A protein surface that mixes charged side chains, greasy patches and exposed backbone is hard to bind, because a partner must cover the nonpolar parts while compensating any polar group it takes away from water. The site on this target, a DUF3173 domain-containing protein from Lactobacillales, posed that problem to a helical minibinder of 88 residues.

Target sequence: MQSSVVTKEELIRMGFRPNQAKTILHEARQIMVKNGKKYWANPRLQVAPRAIIEDVILGIPLDKGDNDDCN

Starting binder sequence: SELRALTRAFEAIVAAFDGVESEAEMERVFERVLKKMSIDELKALLRFYEEEYEDDKDDPGAAESVRMLRELMRTVRRVLRENKAAQQ

Co-folded model of the target and the binder:
Amino acid sequence: MQSSVVTKEELIRMGFRPNQAKTILHEARQIMVKNGKKYWANPRLQVAPRAIIEDVILGIPLDKGDNDDCN
Amino acid sequence: SELRALTRAFEAIVAAFDGVESEAEMERVFERVLKKMSIDELKALLRFYEEEYEDDKDDPGAAESVRMLRELMRTVRRVLRENKAAQQ
Repeated sequence: MQSSVVTKEELIRMGFRPNQAKTILHEARQIMVKNGKKYWANPRLQVAPRAIIEDVILGIPLDKGDNDDCN
Repeated sequence: SELRALTRAFEAIVAAFDGVESEAEMERVFERVLKKMSIDELKALLRFYEEEYEDDKDDPGAAESVRMLRELMRTVRRVLRENKAAQQ
């Protein structure tokens, strides 16, 4: 079961370098801010929406290469 | 696991921040959400902010982030102690 939010640690476990993970999260949060949800810019939130990361930033699912859960 | 606890903690914070428009209200809401978290969630969150602080403290462009992270760690540490005492 996947969360609706993605942490920096999850991205690092997927193979992104730490600075790369921070950039991905920042860009995803900025997309939410541009969509009118300004609270995503608050530094207390160090996560970003999974859907934005997968669909807008990366263009692929984060749970890639592991087909155990495919039907 | 620590990752699942961290993720639950941030899910709760995000849900609580929906519709909040001012920094003052976000600060109050943040503390309120922290007080409802489990010990495991608070520990995971504290460790996360501590690691972010360690990453940022050597970056000259991150002075504001470092200041905010110090305040976040202080708040989480206080609530963690209070919640532990309440469960004892």

All structures and binding effects described here were computed, not measured. Each variant was built on, and compared with, the parent sequence, meaning the best design up to that point. Mutations always refer to the binder.

## Variant 1: L72I

Consider L72I, which was predicted to help binding. In binder helix 4, leucine had rested against target R44, whereas isoleucine also reached the neighbouring P43. Moving the side chain's branch closer to the backbone probably gave a better fit to this target loop. L72I was carried forward.

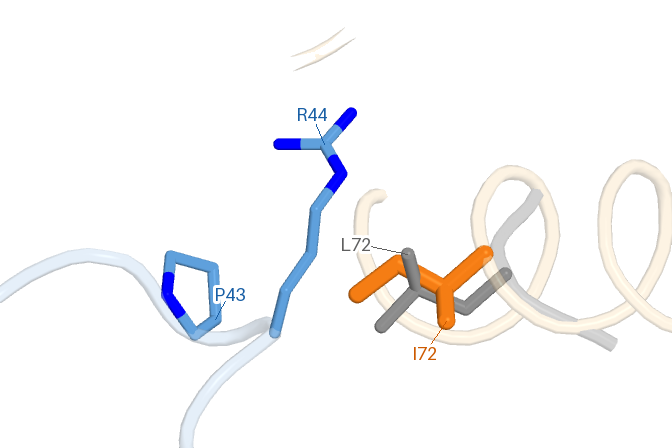
L72I beside target P43 and R44, with the old side chain in gray, the new one in orange and target residues in blue. The close-ups each come from a single predicted structure, whose polar contacts are dashed; the text counts only contacts that most of the models share.

## Variant 2: F10Q+S65K

For the binder carrying F10Q+S65K, modelled association was favored over the parent sequence. In helix 1, F10 had lain against target Q46 and V47. Glutamine kept the V47 contact and hydrogen-bonded to the target backbone at R44 and Q46, which a phenyl ring cannot do. In helix 4, S65 had lacked a steady partner, but lysine leaned on target P43 and hydrogen-bonded to Q46. Either mutation could have supplied the gain, and both were kept.

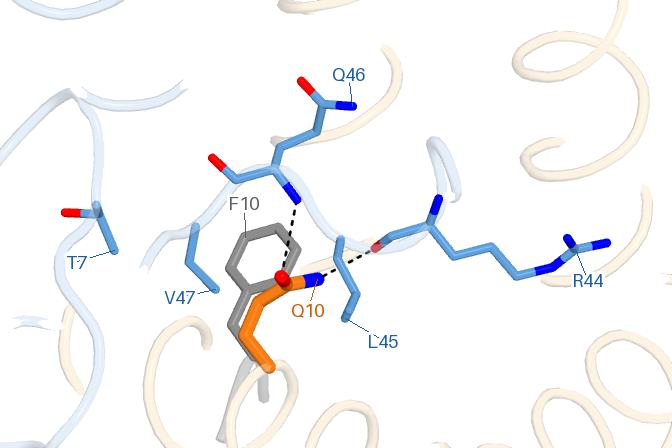
F10Q with target T7, R44, L45, Q46 and V47.

## Variant 3: E27H

After E27H, the binder showed a loss in predicted affinity. Glutamate and histidine at this helix 2 position both only grazed target R44, so the contacts did not explain the result. Removing a negative charge near the arginine may have mattered. The parent sequence kept E27.

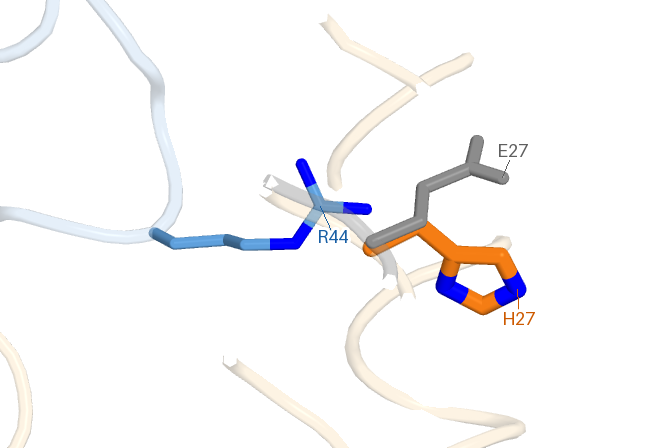
E27H near target R44.

## Variant 4: D18L

Next came D18L, which was predicted to hurt binding badly. In a binder loop, aspartate had brushed target K37 and Y39, and leucine brushed only Y39. Farther away, binder Q10 lost its hydrogen bonds to the target backbone, and binder L3 left target T7. A greasy residue in this loop may have disturbed the seating of helix 1. D18 stayed.

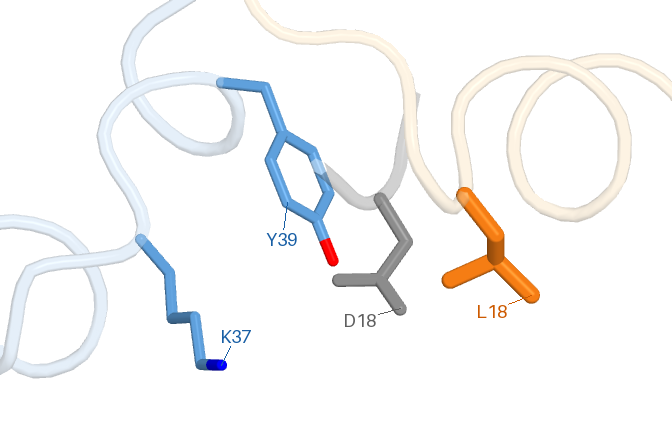
D18L with target K37 and Y39.

## Variant 5: F48N

With F48N, computed association was favored over the parent sequence. The helix 3 phenylalanine had pressed against target Q46, which asparagine hardly reached, while binder L3 regained a contact with target R13. Improvement despite less local contact suggested that a bulky ring was a poor neighbour for the polar Q46. F48N joined the parent sequence.

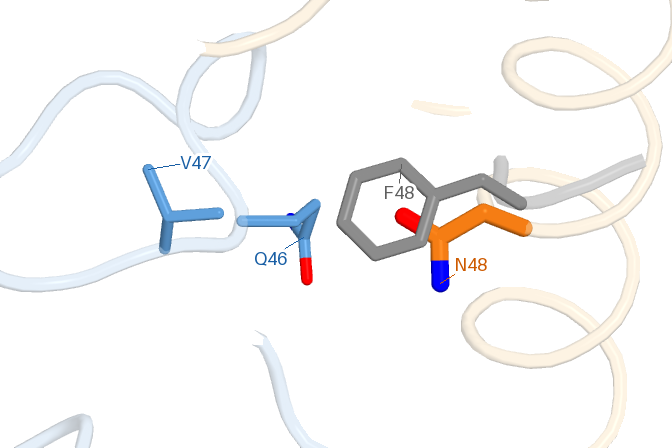
F48N beside target Q46 and V47.

## Variant 6: Q10F+F17M

After Q10F+F17M, predicted affinity was about level with the parent sequence. F10 lay against target Q46 and V47 without glutamine's backbone hydrogen bonds. Along helix 1, F17 had spanned target Y39, N42, R44 and L45, while methionine met only Y39. These thinner contacts did not explain the even outcome, and the separate effects remained unknown. Neither mutation was kept.

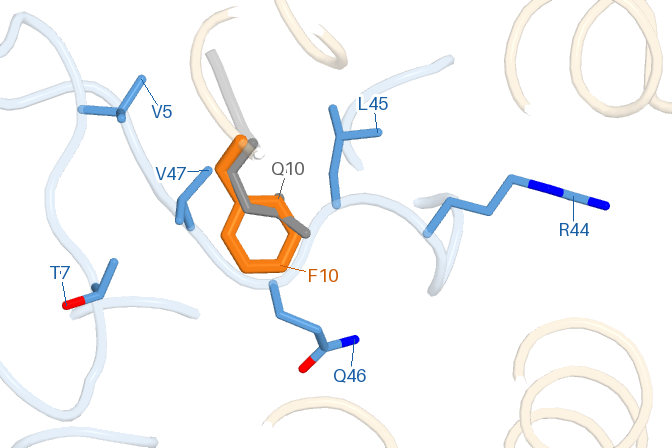
Q10F with target V5, T7 and R44 through V47.

## Variant 7: F17W+I72E

Take F17W+I72E, a pair predicted to weaken binding greatly. Tryptophan kept the same target partners as F17, but binder E23 lost its hydrogen bond to target N42. Glutamate at binder position 72 retained target R44 and gave up P43. Crowding by the larger ring, a charge in a nonpolar position, or both could have been responsible. The pair was dropped.

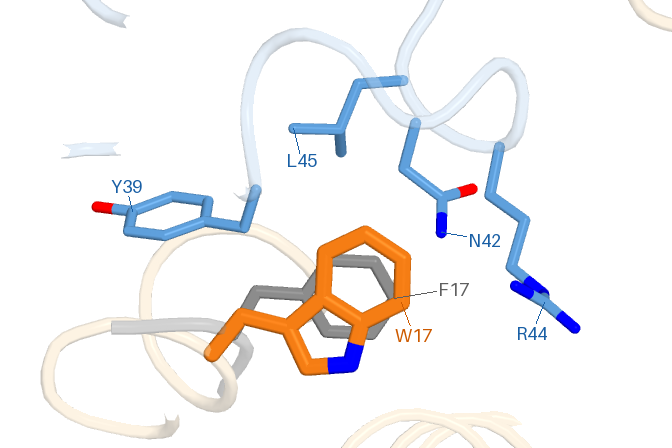
F17W among target Y39, N42, R44 and L45.

## Variant 8: F17G+F30L

For F17G+F30L, modelled association was strongly disfavored relative to the parent sequence. Glycine reduced the broad contact of F17 to a faint touch on target Y39, while leucine at position 30 still met target R44. Binder E23 and M26 also lost their hold on target N42. A cavity and a less stable helix were plausible costs of glycine, though F30L could have contributed. Both phenylalanines stayed.

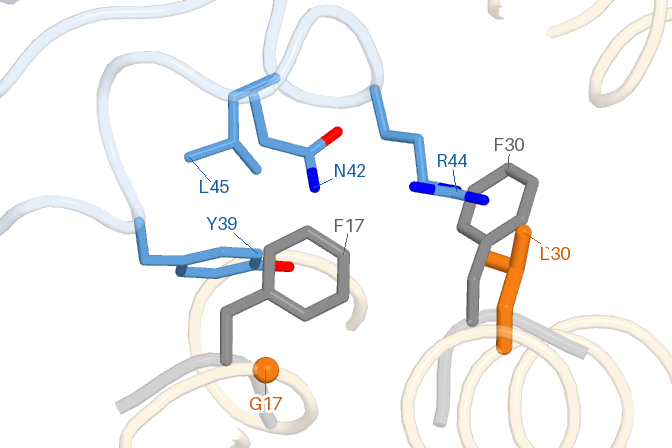
F17G+F30L with target Y39, N42, R44 and L45.

## Variant 9: L3E

L3E left the binder at rough parity with the parent sequence in predicted affinity. Early in helix 1, leucine had contacted target T7, E9 and R13. Glutamate hydrogen-bonded to T7 and formed a salt bridge with R13, but sat near the negative target E10. Binder E52 also lost its bridge to target K8. The gains and costs apparently cancelled, and L3 remained.

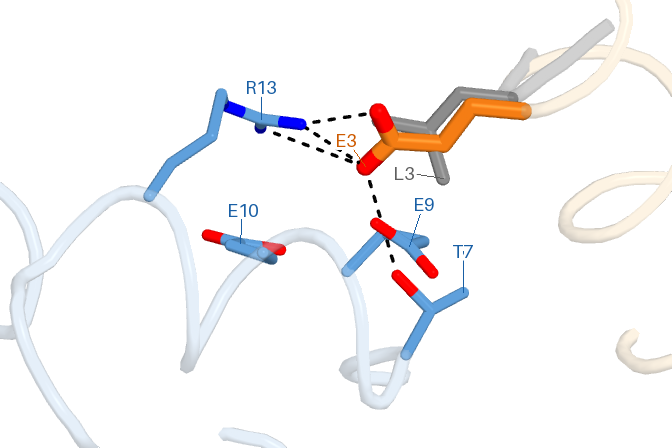
L3E among target T7, E9, E10 and R13.

## Variant 10: F30D

Now consider F30D, which was computed to hurt binding severely. The helix 2 ring had rested on target R44, and aspartate kept that contact while adding a salt bridge. A salt bridge does not always repay the cost of removing water from a charge, and losing the ring may also have loosened the binder's own core. F30D was discarded.

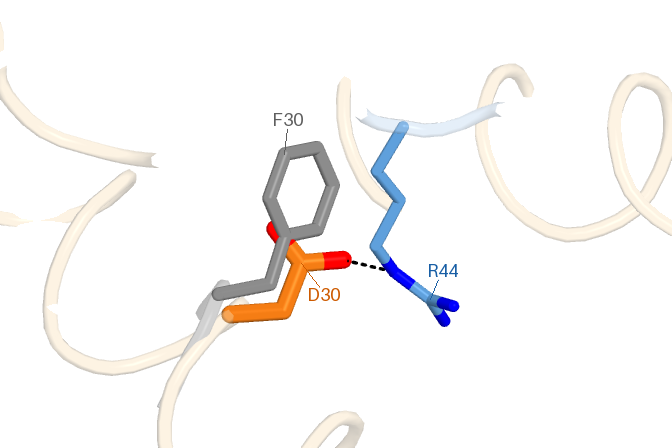
F30D beside target R44.

## Variant 11: E52Q

For the binder carrying E52Q, predicted association was on par with the parent sequence. Glutamine in helix 3 preserved the contact with target Q46 but lost glutamate's salt bridge to target K8. That bridge seemed to be worth little, as is common where water competes for both charges. E52 was retained.

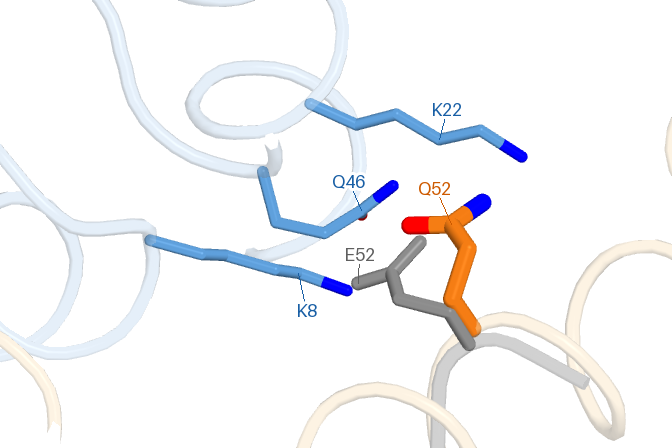
E52Q with target K8, K22 and Q46.

## Variant 12: M68K

After M68K, computed affinity roughly matched that of the parent sequence. Like methionine, lysine in helix 4 lay against target P43, although it brought a positive charge near target R44. Its long hydrocarbon stem probably stood in for methionine. The mutation was not adopted.

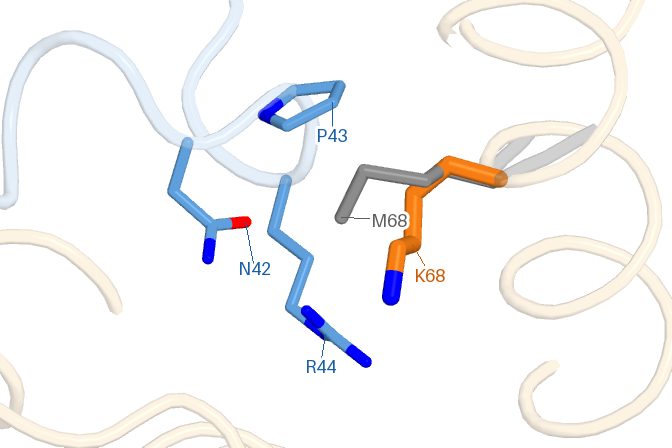
M68K near target N42, P43 and R44.

## Variant 13: Q10L

Turn to Q10L, which was predicted to damage binding heavily. Glutamine had hydrogen-bonded to the target backbone at R44 and Q46 while nestling against L45, Q46 and V47. Leucine kept only V47, and binder L3 and V14 lost target T7 and L45, respectively. Because phenylalanine had been tolerated alongside F17M, missing hydrogen bonds were probably only part of the reason. Leucine may have offered neither the amide's bonding nor the ring's shape. Q10 stayed.

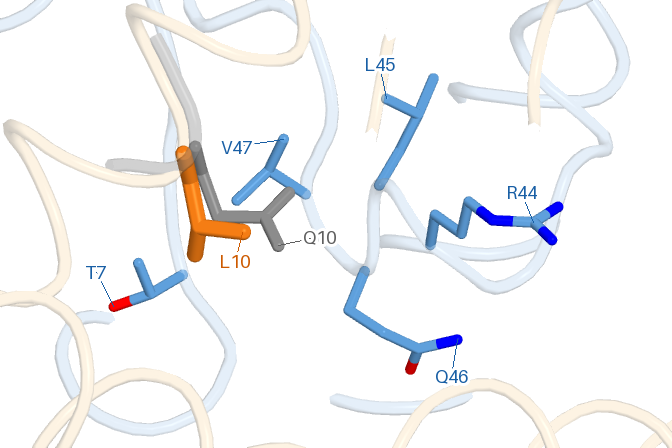
Q10L with target T7 and R44 through V47.

## Variant 14: E11I+Y49M

With E11I+Y49M, modelled association was much less favorable than for the parent sequence. Isoleucine in helix 1 lost glutamate's hydrogen bond to target S3 and only skimmed target V5 and T7. In helix 3, methionine kept target Q46 but lost tyrosine's packing and backbone hydrogen bond at target R44. The binder also shifted on the target, rearranging the contacts at the start of helix 1. The loss could not be assigned to either mutation alone, and both were dropped.

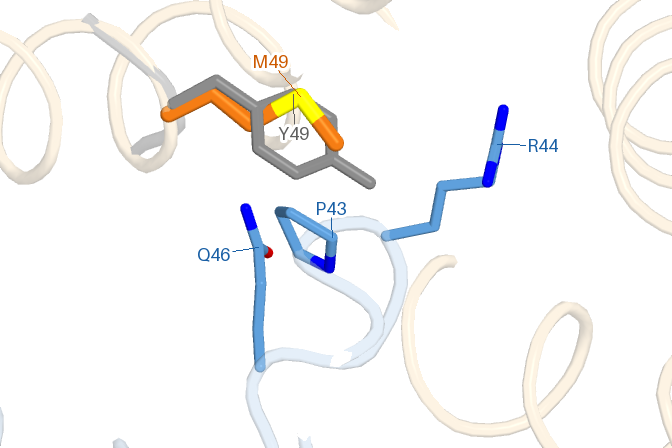
Y49M with target P43, R44 and Q46, the old binder superimposed on the new pose.

## Variant 15: L6I

After L6I, the binder showed about the same predicted affinity as the parent sequence. Leucine in helix 1 had sat against target T7, which isoleucine scarcely reached, and binder E52 switched its salt bridge from target K8 to K22. Close packing at position 6 appeared dispensable, but with no gain, L6 remained.

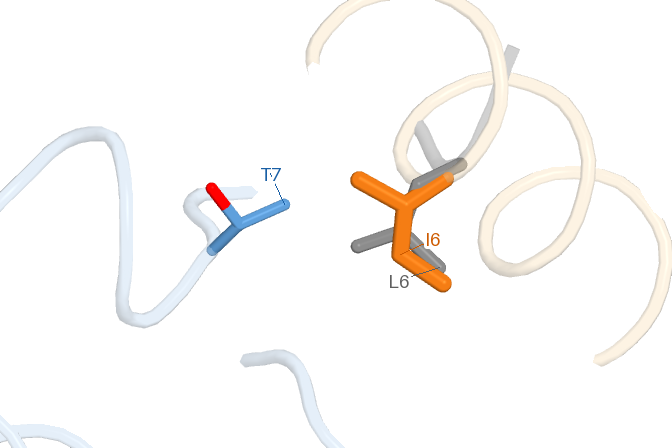
L6I beside target T7.

## Variant 16: E54D

Then came E54D, which made no clear difference to computed binding. Neither acid at this helix 3 position had a lasting contact with the target, so shortening the side chain presumably left the interface alone. The parent sequence was unchanged.

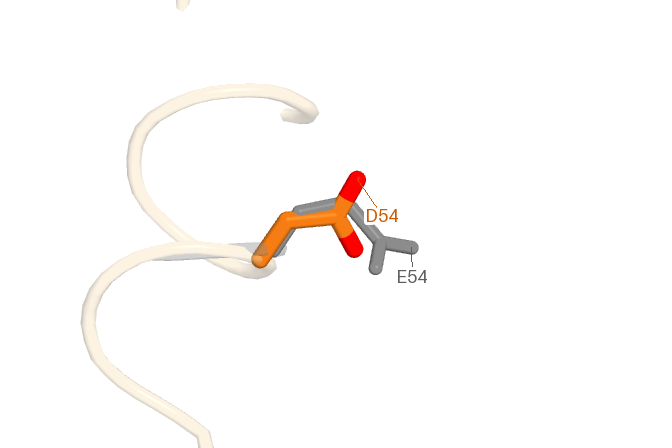
E54D, with no target residue close enough to be drawn.

## Variant 17: D18Q+E27R

For D18Q+E27R, predicted association was comparable to the parent sequence. Here D18 had hydrogen-bonded to target Y39, which glutamine only grazed, and position 27 remained at the fringe of target R44. Unless the mutations offset each other, position 18 seemed to need polarity more than that bond. Tolerance of arginine also argued against a simple charge explanation for E27H. Neither mutation was kept.

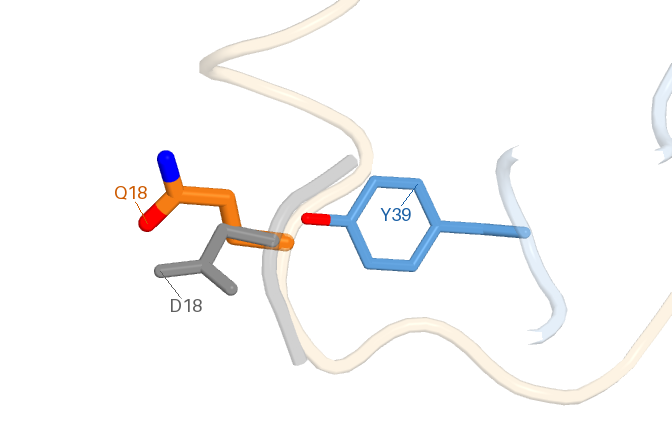
D18Q beside target Y39.

## Variant 18: Y49F

After Y49F, modelled affinity was near parity with the parent sequence. Phenylalanine lost the hydrogen bond to the backbone of target R44 but still lay against R44 and Q46. Since only the hydroxyl had been removed, the ring appeared to be the useful part of tyrosine. Y49 was retained.

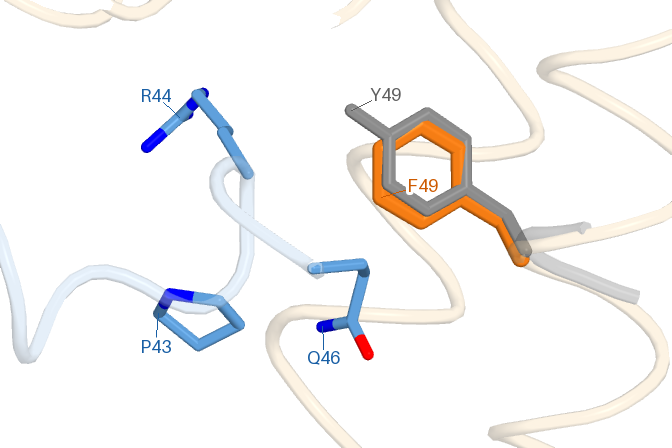
Y49F with target P43, R44 and Q46.

## The final design and the target's preferences

The best design carried F10Q+F48N+S65K+L72I and was predicted to bind far better than the start, with a confidently modelled interface.

Final binder sequence: SELRALTRAQEAIVAAFDGVESEAEMERVFERVLKKMSIDELKALLRNYEEEYEDDKDDPGAAEKVRMLREIMRTVRRVLRENKAAQQ

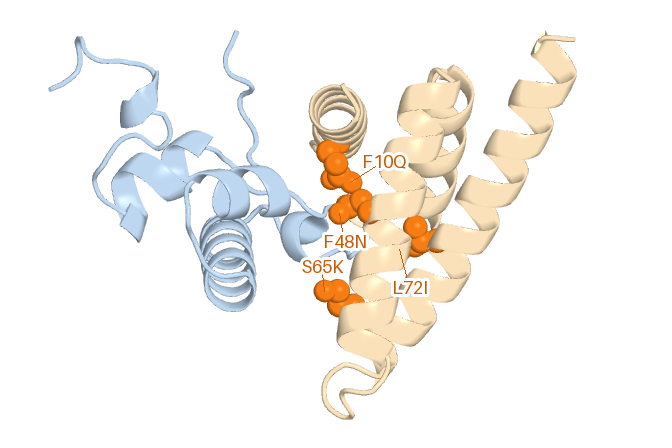
The final complex, with the target in pale blue, the binder in pale orange and side chains that differ from the start as orange spheres.

The predictions favored a binder that enclosed the target loop from N42 to V47, together with nearby Y39 and W40. On the binder, that meant glutamine at position 10 to meet the loop's backbone, and aromatic rings at 30 and 49 against target R44. Phenylalanine at 17 gave broad coverage, although its replacements were tested only in pairs. Isoleucine was preferred to leucine at 72, and the smaller, polar asparagine to phenylalanine at 48. Long side chains at 65 and 68 covered target P43, though the contribution of binder K65 was never isolated.

Binder positions 3, 6, 52 and 54 tolerated the replacements tried, and individual salt bridges were a poor guide to outcome. The predictions argued against leucine at 10 or 18, histidine at 27 and aspartate at 30. Paired mutations also cast doubt on glycine or tryptophan at 17, glutamate at 72, and isoleucine at 11 with methionine at 49. Overall, they favored close nonpolar packing around target P43, R44 and L45, with a polar group placed where the target backbone could bond to it.